# Reshaping a minibinder against an Aspergillus ribonuclease

Our target was a ribonuclease/ribotoxin from Aspergillus, possibly a single domain of it: MRVSIKSLFVAFLALSSVACHPIAKSPMQQNAEIIDISERDLDARARIRPVNCGGQRFDGSDINGARRQAWAVHEAKARNSYGYNKYPEWYENHEKLFVSTSDLYEYPLTSGGVYSGKGDAGVGHYRVVVNEHNKYMGAMYHPTGLDNRFKLCDVE

Our starting point was this 71-residue minibinder: MTMYEIYEAQFKEAKKVLDELEAAFAEFKKQNPGKDDDDPEVQAYYKQVYLQKELLRALNKLIRYYKALLQ

Computed backbone of the complex, before any changes:
């Protein structure tokens, strides 16, 4: 039927061998416009630049690890898994640190490891911010750890 | 009073409720330092905070929508 779309979807499907789409079924989702943009969006993850949060540095693997774990915890909670802390947590963006039309969520950012989603240990003062589509938006922190307000981390 | 102003007022009231709930939870944790995230009362607090934040999120979307109509 949609012949021109079939050849594009074949290439896209080969690229999207992501196990998270078992019902990857129904091809009616997306149009040619999305295919071009999607490939560029997928590559954006590979270029996560290090940040400095009031003297504390986090590299791209720290950031991506936190983003991935935030999503994993979100999925675990959707399956009614038990014993997680409040993260990932909706972030109001009251400080207007991010420009986004999507909802934002915060998750603890740690150096050299990943916050599991459980317990208060390791929550710390640093956060990765992701949107509702699992896109990294930036990093922020509480400057003293006693303040409810956030500042953006500096991108290196 | 515009819809934007109505929802903004509702958001402010809902935020006050969240602040009170979070303060109650912080006091509960201070009085119960041995209870971790597996404790049912701790999980009940997380649920209440989550639901209140979902209300705030929904109100925030409405505020953004009606603010844009004023532009």
């Amino acid at each position: 039927m949609r012949v021109s779309i079939k050849s594009l979807f074949v290439a896209f499907l080969a690229l999207s061998s992501v196990a998270c789409h078992p019902i990857a079924k129904s091809p009616m989702q997306q149009n040619a416009e999305i295919i071009d943009i999607s490939e560029r969006d997928l590559d954006a993850r590979a270029r996560i630049r290090p940040v400095n949060c009031g003297g504390q540095r986090f590299d791209g693997s720290d950031i991506n690890g936190a983003r991935r774990q935030a999503w994993a915890v979100h999925e675990a909670k959707a399956r009614n898994s038990y014993g997680y802390n409040k993260y990932p947590e909706w972030y109001e963006n009251h400080e207007k640190l991010f420009v986004s039309t999507s909802d934002l969520y915060e998750y603890p950012l740690t150096s050299g490891g990943v916050y599991s989603g459980k317990g208060d240990a390791g929550v710390g003062h640093y956060r990765v911010v992701v949107n509702e589509h699992n896109k990294y938006m930036g990093a922020m922190y509480h400057p003293t750890g006693l303040d409810n307000r956030f500042k953006l981390c500096d991108v290196e | 009073m515009t819809m934007y102003e109505i929802y903004e007022a509702q958001f402010k009231e809902a935020k006050k409720v969240l602040d009170e709930l979070e303060a109650a939870f912080a006091e509960f944790k201070k009085q119960n330092p041995g209870k971790d995230d597996d404790d049912p009362e701790v999980q009940a607090y997380y649920k209440q905070v989550y639901l209140q934040k979902e209300l705030l999120r929904a109100l925030n979307k409405l505020i953004r929508y009606y603010k844009a109509l004023l532009q």

Every structure and outcome here came from a structural model, so the effects are plausible predictions that no experiment has checked.

Let's look at the site. The binder laid two helices and their connecting loop against target loops. At one end, the binder's loop and the start of its second helix met the target stretch from Tyr82 to Lys86. Farther along, both helices touched target Trp90, amid the acidic Glu89, Glu92 and Asp103. Each candidate was built on the current lead and compared with it, beginning with the starting design.

## K15L/D38F

Binder Lys15, in the first helix, formed a salt bridge with target Glu92, while Asp38, in the binder's loop, hydrogen-bonded through its backbone to target Tyr82. With leucine and phenylalanine in their places, the candidate ranked far worse. The binder shifted, Leu15 found no lasting partner, and Phe38 rested against target Gly83. Losing the polar contacts probably hurt, though we could not divide the blame.

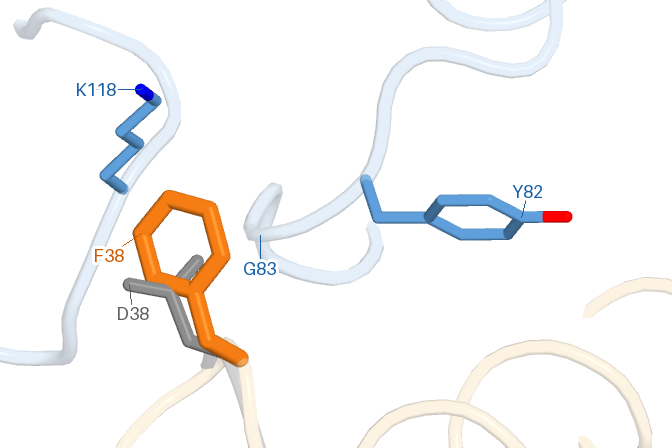
D38F near target Tyr82, Gly83 and Lys118, with the old side chain in gray, the new one in orange and target residues in blue. Here and below, any dashes link polar atoms that lie close in one sampled model; the text follows the consensus of the predictions, so the two can differ.

## N60H

Asn60, in the binder's second helix, lay against target Trp90. When it became histidine, the modelled interface improved, and this candidate became the current lead. His60 still touched Trp90, although binder Arg64 lost its salt bridge to target Asp103. An aromatic ring may have suited the broad tryptophan surface better than a small amide.

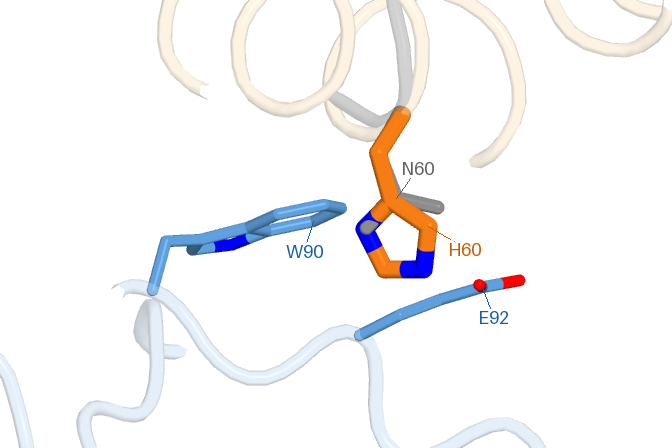
N60H beside target Trp90 and Glu92.

## F11Y/R57H

The binder's Phe11, in the first helix, touched target Trp90 and Glu92. Its Arg57, in the second, lay against Trp90 and formed a salt bridge with target Asp103. Replacing them with tyrosine and histidine was expected to hurt badly. Tyr11 hydrogen-bonded to Glu92 but left Trp90, His57 held Asp103 by a hydrogen bond instead, and binder Lys15 lost its salt bridge. Both lost aromatic packing and lost charge pairing could have contributed.

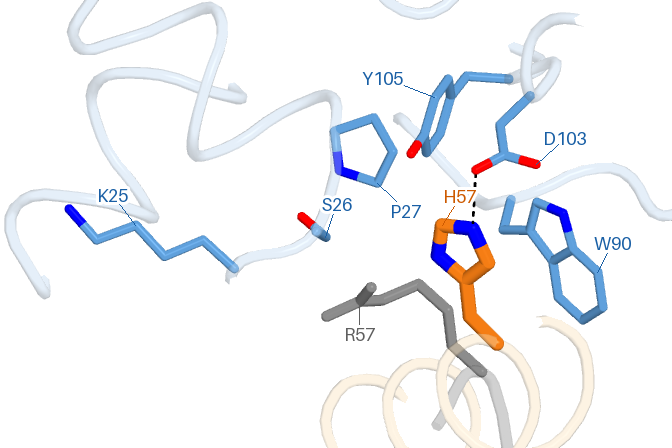
R57H among target Trp90, Asp103 and Tyr105.

## E13D/E22R

In the binder's first helix, Glu13 had no regular target contact, and Glu22 sat near the similarly charged target Glu89. The candidate with aspartate and arginine ranked worse. Arg22 did pair with Glu89, but it also approached target Lys86, and the shifted binder lost the salt bridge from its Lys29 to target Asp120. The charge reversal may have exchanged one repulsion for another.

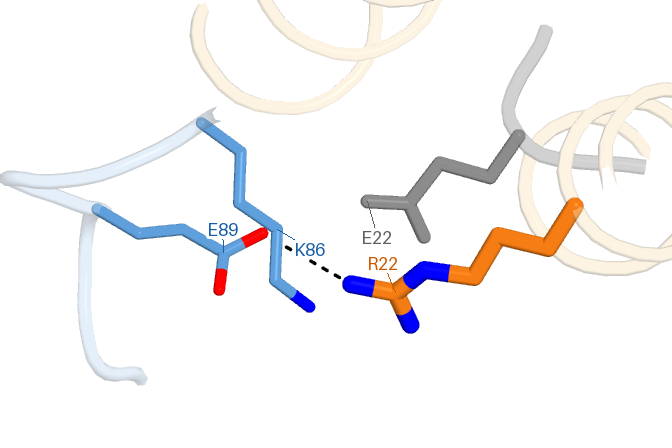
E22R with target Lys86 and Glu89.

## L21N

Binder Leu21, also in the first helix, had no consistent partner on the target. Asparagine left the ranking essentially unchanged, and the current lead stayed. Asn21 found no partner either, which may explain the indifference, although the salt bridge between binder Lys15 and target Glu92 disappeared.

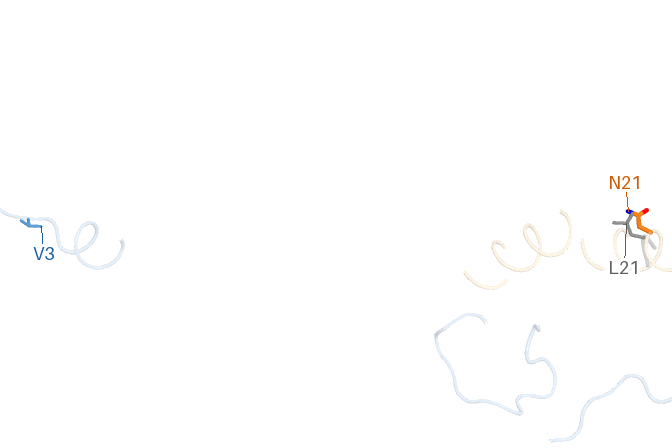
L21N shown with target Val3.

## L56I

Leu56 rested on target Trp90 from the binder's second helix. With its isomer isoleucine, the modelled interface deteriorated sharply. Ile56 still reached Trp90, but the binder moved, and its Phe11 lost contact with both Trp90 and Glu92. Isoleucine branches closer to the backbone, and that difference in shape probably disturbed the packing around the tryptophan.

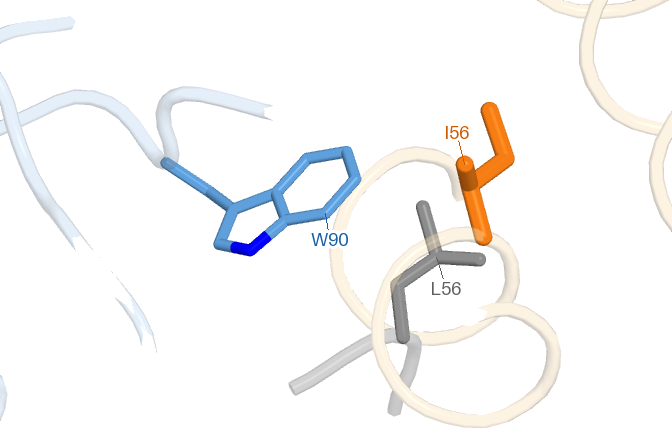
L56I against target Trp90.

## D37N

Asp37, in the binder's loop, touched target Gly83, Tyr84 and Asn85 and hydrogen-bonded to the backbone of Gly119, close to the target's negative Asp120. Its neutral counterpart, asparagine, ranked worse. Asn37 kept only the Gly83 contact, and neighbouring binder Asp38 lost its bond to target Tyr82. Aspartate's hold on this patch apparently outweighed any repulsion from Asp120.

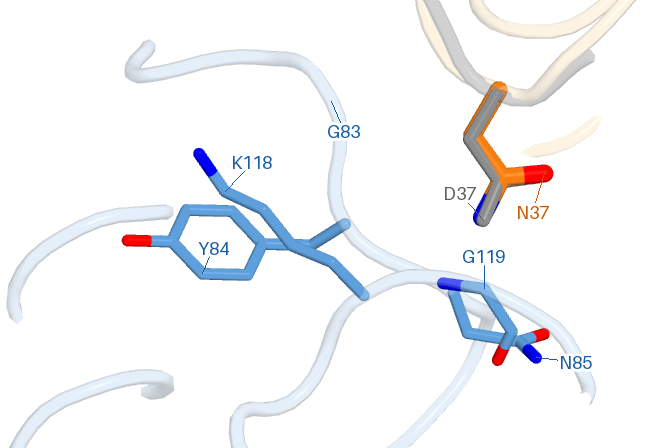
D37N near target Gly83, Tyr84, Asn85 and Gly119.

## Y46Q/K61Q

Both replacements put glutamine into the binder's second helix. Tyr46 had lain along target Tyr84, Asn85 and Lys86, hydrogen-bonding to Asn85, and Lys61 had formed a salt bridge with target Asp103. The modelled interface deteriorated. Gln46 bonded to the backbone of target Gly83 and Tyr84, Gln61 hydrogen-bonded to Asp103, and the binder shifted. These bonds seemingly could not make up for a broad ring, a positive charge, or both.

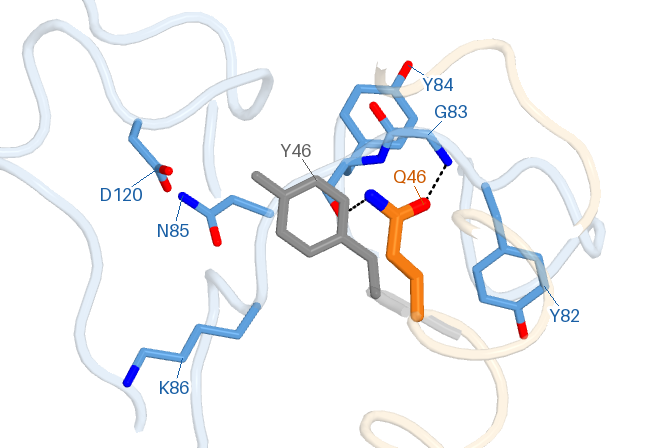
Y46Q beside the target stretch from Tyr82 to Lys86.

## R57H

Here histidine alone replaced binder Arg57, which touched target Trp90 and paired with Asp103. The candidate ranked far worse. His57 touched both residues, but a hydrogen bond replaced the salt bridge, and binder Leu56 slipped off Trp90. So this replacement was damaging even without F11Y, perhaps because histidine is shorter, less flexible and mostly uncharged.

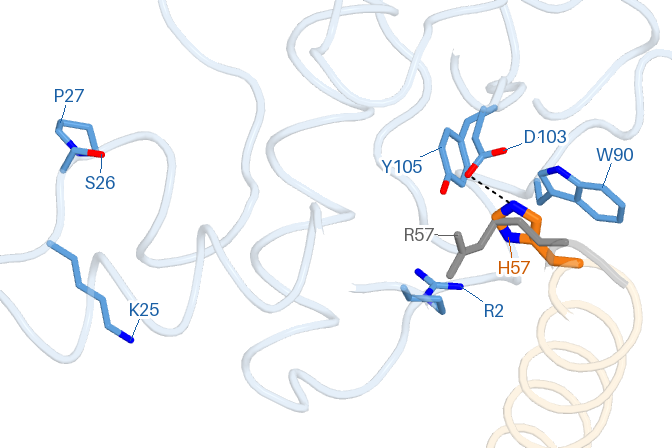
R57H with target residues including Trp90, Asp103 and Tyr105.

## E20D

Binder Glu20, in the first helix, made no sustained contact with the target. Shortening it to aspartate was expected neither to help nor to hurt, and the replacement was not kept. Although the binder shifted, Asp20 remained unengaged. Keeping the same charge at an unused position presumably gave the target little to respond to.

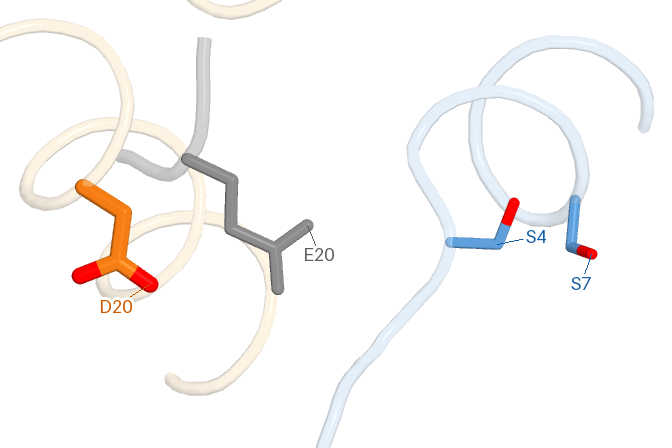
E20D shown with target Ser4 and Ser7.

## E41Q/R57H

In the binder's second helix, Glu41 had no stable target partner, while Arg57 met target Trp90 and Asp103. With glutamine and histidine, the modelled interface deteriorated greatly. Gln41 stayed out of contact, and His57 again offered Asp103 a hydrogen bond in place of a salt bridge. Given its effect alone, R57H was the likely cause.

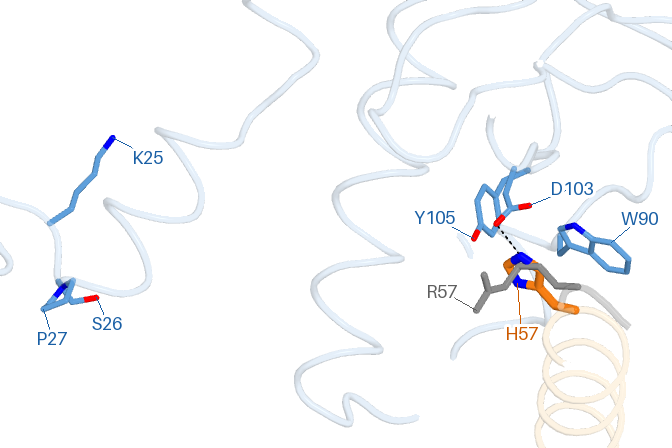
R57H in the neighbourhood of target Trp90, Asp103 and Tyr105.

## R57K

Now lysine replaced binder Arg57 at its place against target Trp90 and Asp103. This candidate ranked better and became the current lead, carrying N60H with it. In a shifted pose, Lys57 touched both residues and hydrogen-bonded to target Tyr105. Notice that the Asp103 salt bridge was gone here too, so its loss alone could not explain the histidine results. A long, flexible, positive side chain seemed to matter, with lysine perhaps fitting more easily than arginine.

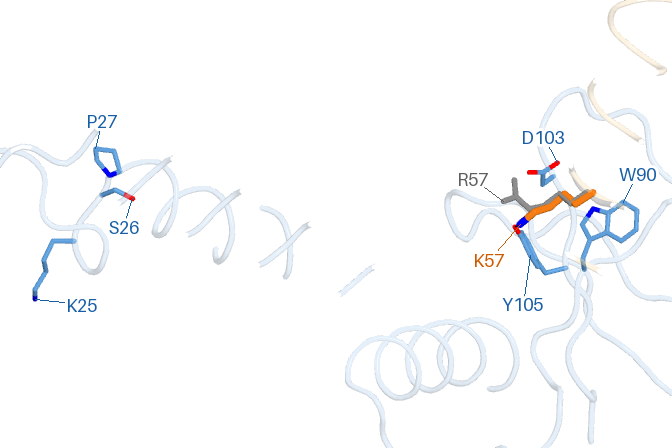
R57K among target Trp90, Asp103 and Tyr105.

## E22W/Q43S

In the current lead, binder Glu22 paired with target Lys86 while staying near Glu89. Binder Gln43, in the second helix, touched target Tyr82 and bonded to the backbone of Tyr84. Tryptophan and serine were together expected to hurt. The binder adopted a different pose, with Trp22 bonding to target Glu92 and touching His94, and Ser43 out of steady contact. Serine may have been too short, or the bulky tryptophan may have favored another placement.

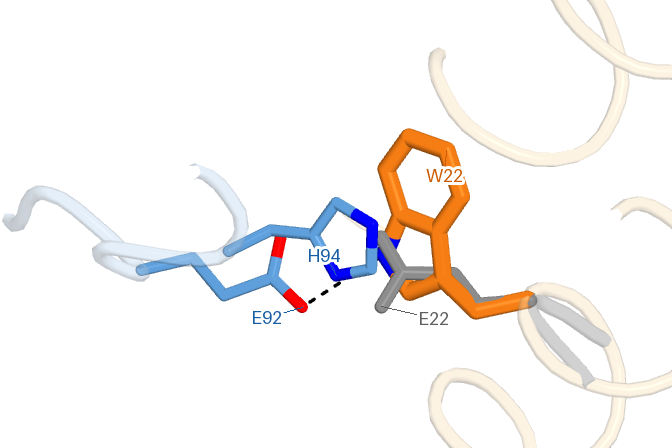
E22W beside target Glu92 and His94.

## K15I/K61E

Binder Lys15 and Lys61 formed salt bridges with target Glu92 and Asp103, respectively. Changing them to isoleucine and glutamate gave a candidate that ranked far worse. The binder sat differently, with Ile15 against Glu92 and Glu61 against target Val18. Both replacements removed positive charge facing an acidic surface, and Asp103 probably repelled the new glutamate, although neither replacement was tested alone.

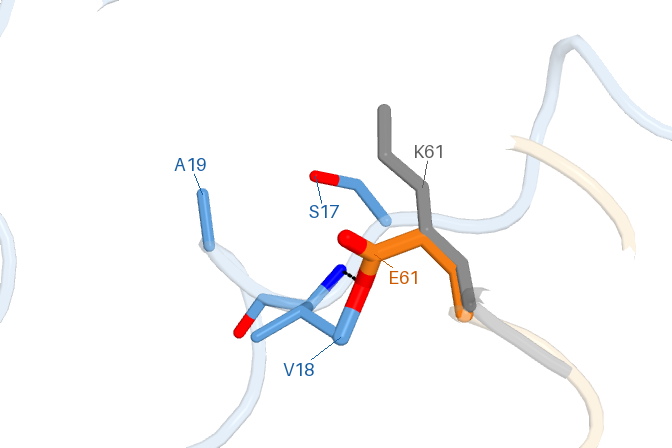
K61E near target Ser17, Val18 and Ala19.

## V49R/K61R

In the binder's second helix, Val49 only grazed target Glu89, and Lys61 paired with target Asp103. With arginine at both positions, the modelled interface improved, giving us a new current lead. Arg49 formed a salt bridge with Glu89 and lay against target Lys86 despite their like charges. Arg61 bridged to both Asp103 and target Glu132. As the binder shifted, its Asp37 gained a hydrogen bond to target Asn85, and its Lys53 bonded to the Trp90 backbone. Arginine's reach toward acidic partners probably helped, but the credit belonged to the pair.

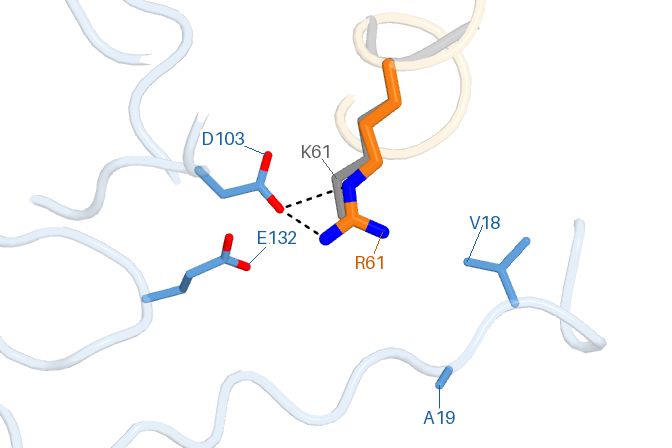
K61R with target Asp103, Glu132, Val18 and Ala19.

## F28L/Y50S

Neither Phe28 in the binder's first helix nor Tyr50 in its second had a persistent target contact. With leucine and serine there, the candidate ranked far worse and was set aside. The binder took a different pose, in which Ser50 just brushed target Asn148. Direct contacts did not explain this result; the aromatic rings may have supported the binder's own fold.

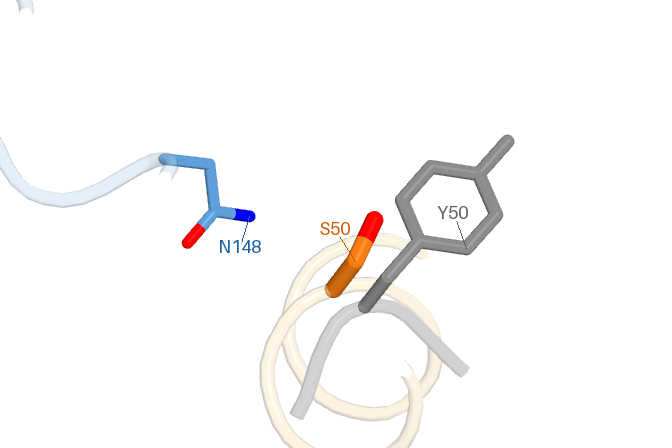
Y50S shown with target Asn148.

## The design with V49R/R57K/N60H/K61R

The best design overall carried these four replacements and ranked far better than the start: MTMYEIYEAQFKEAKKVLDELEAAFAEFKKQNPGKDDDDPEVQAYYKQRYLQKELLKALHRLIRYYKALLQ

Its interface was predicted with confidence. Besides the loop contacts, it reached the target's N-terminal region, with binder Leu21 on target Leu8, binder Gln48 on target Phe9, and binder Leu55 on target Phe12 and Leu15.

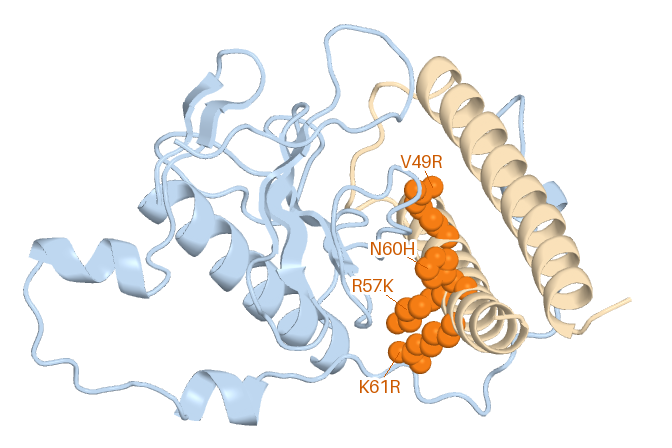
The whole final complex, with the target in pale blue, the binder in pale orange and side chains that differ from the start as orange spheres.

So what did this target want? The predictions favored close packing around target Trp90, supplied by binder Phe11, Leu56, Lys57 and His60. Shape mattered here: leucine was preferred to isoleucine at 56, and histidine, which in the final model also bonded to the backbone of target Glu92, to asparagine at 60. Position 57 did best with lysine, next best with arginine, and poorly with histidine.

Around that centre, the predictions favored long, positive side chains facing the target's acids: binder Lys15 toward Glu92, Lys29 toward Asp120, Arg49 and Lys53 toward Glu89, and Arg61 and Arg64 toward Asp103. Against the target loop from Tyr82 to Lys86, they favored keeping the binder's aspartate at 37, glutamine at 43 and aromatic tyrosine at 46, though the evidence for the latter two came from paired replacements.

The predictions argued against stripping positive charge from binder positions 15 and 61, shrinking the aromatics at 28 and 50 together, or removing an acid merely because another acid lay nearby. They favored keeping this whole network of contacts, which even a conservative replacement could unsettle.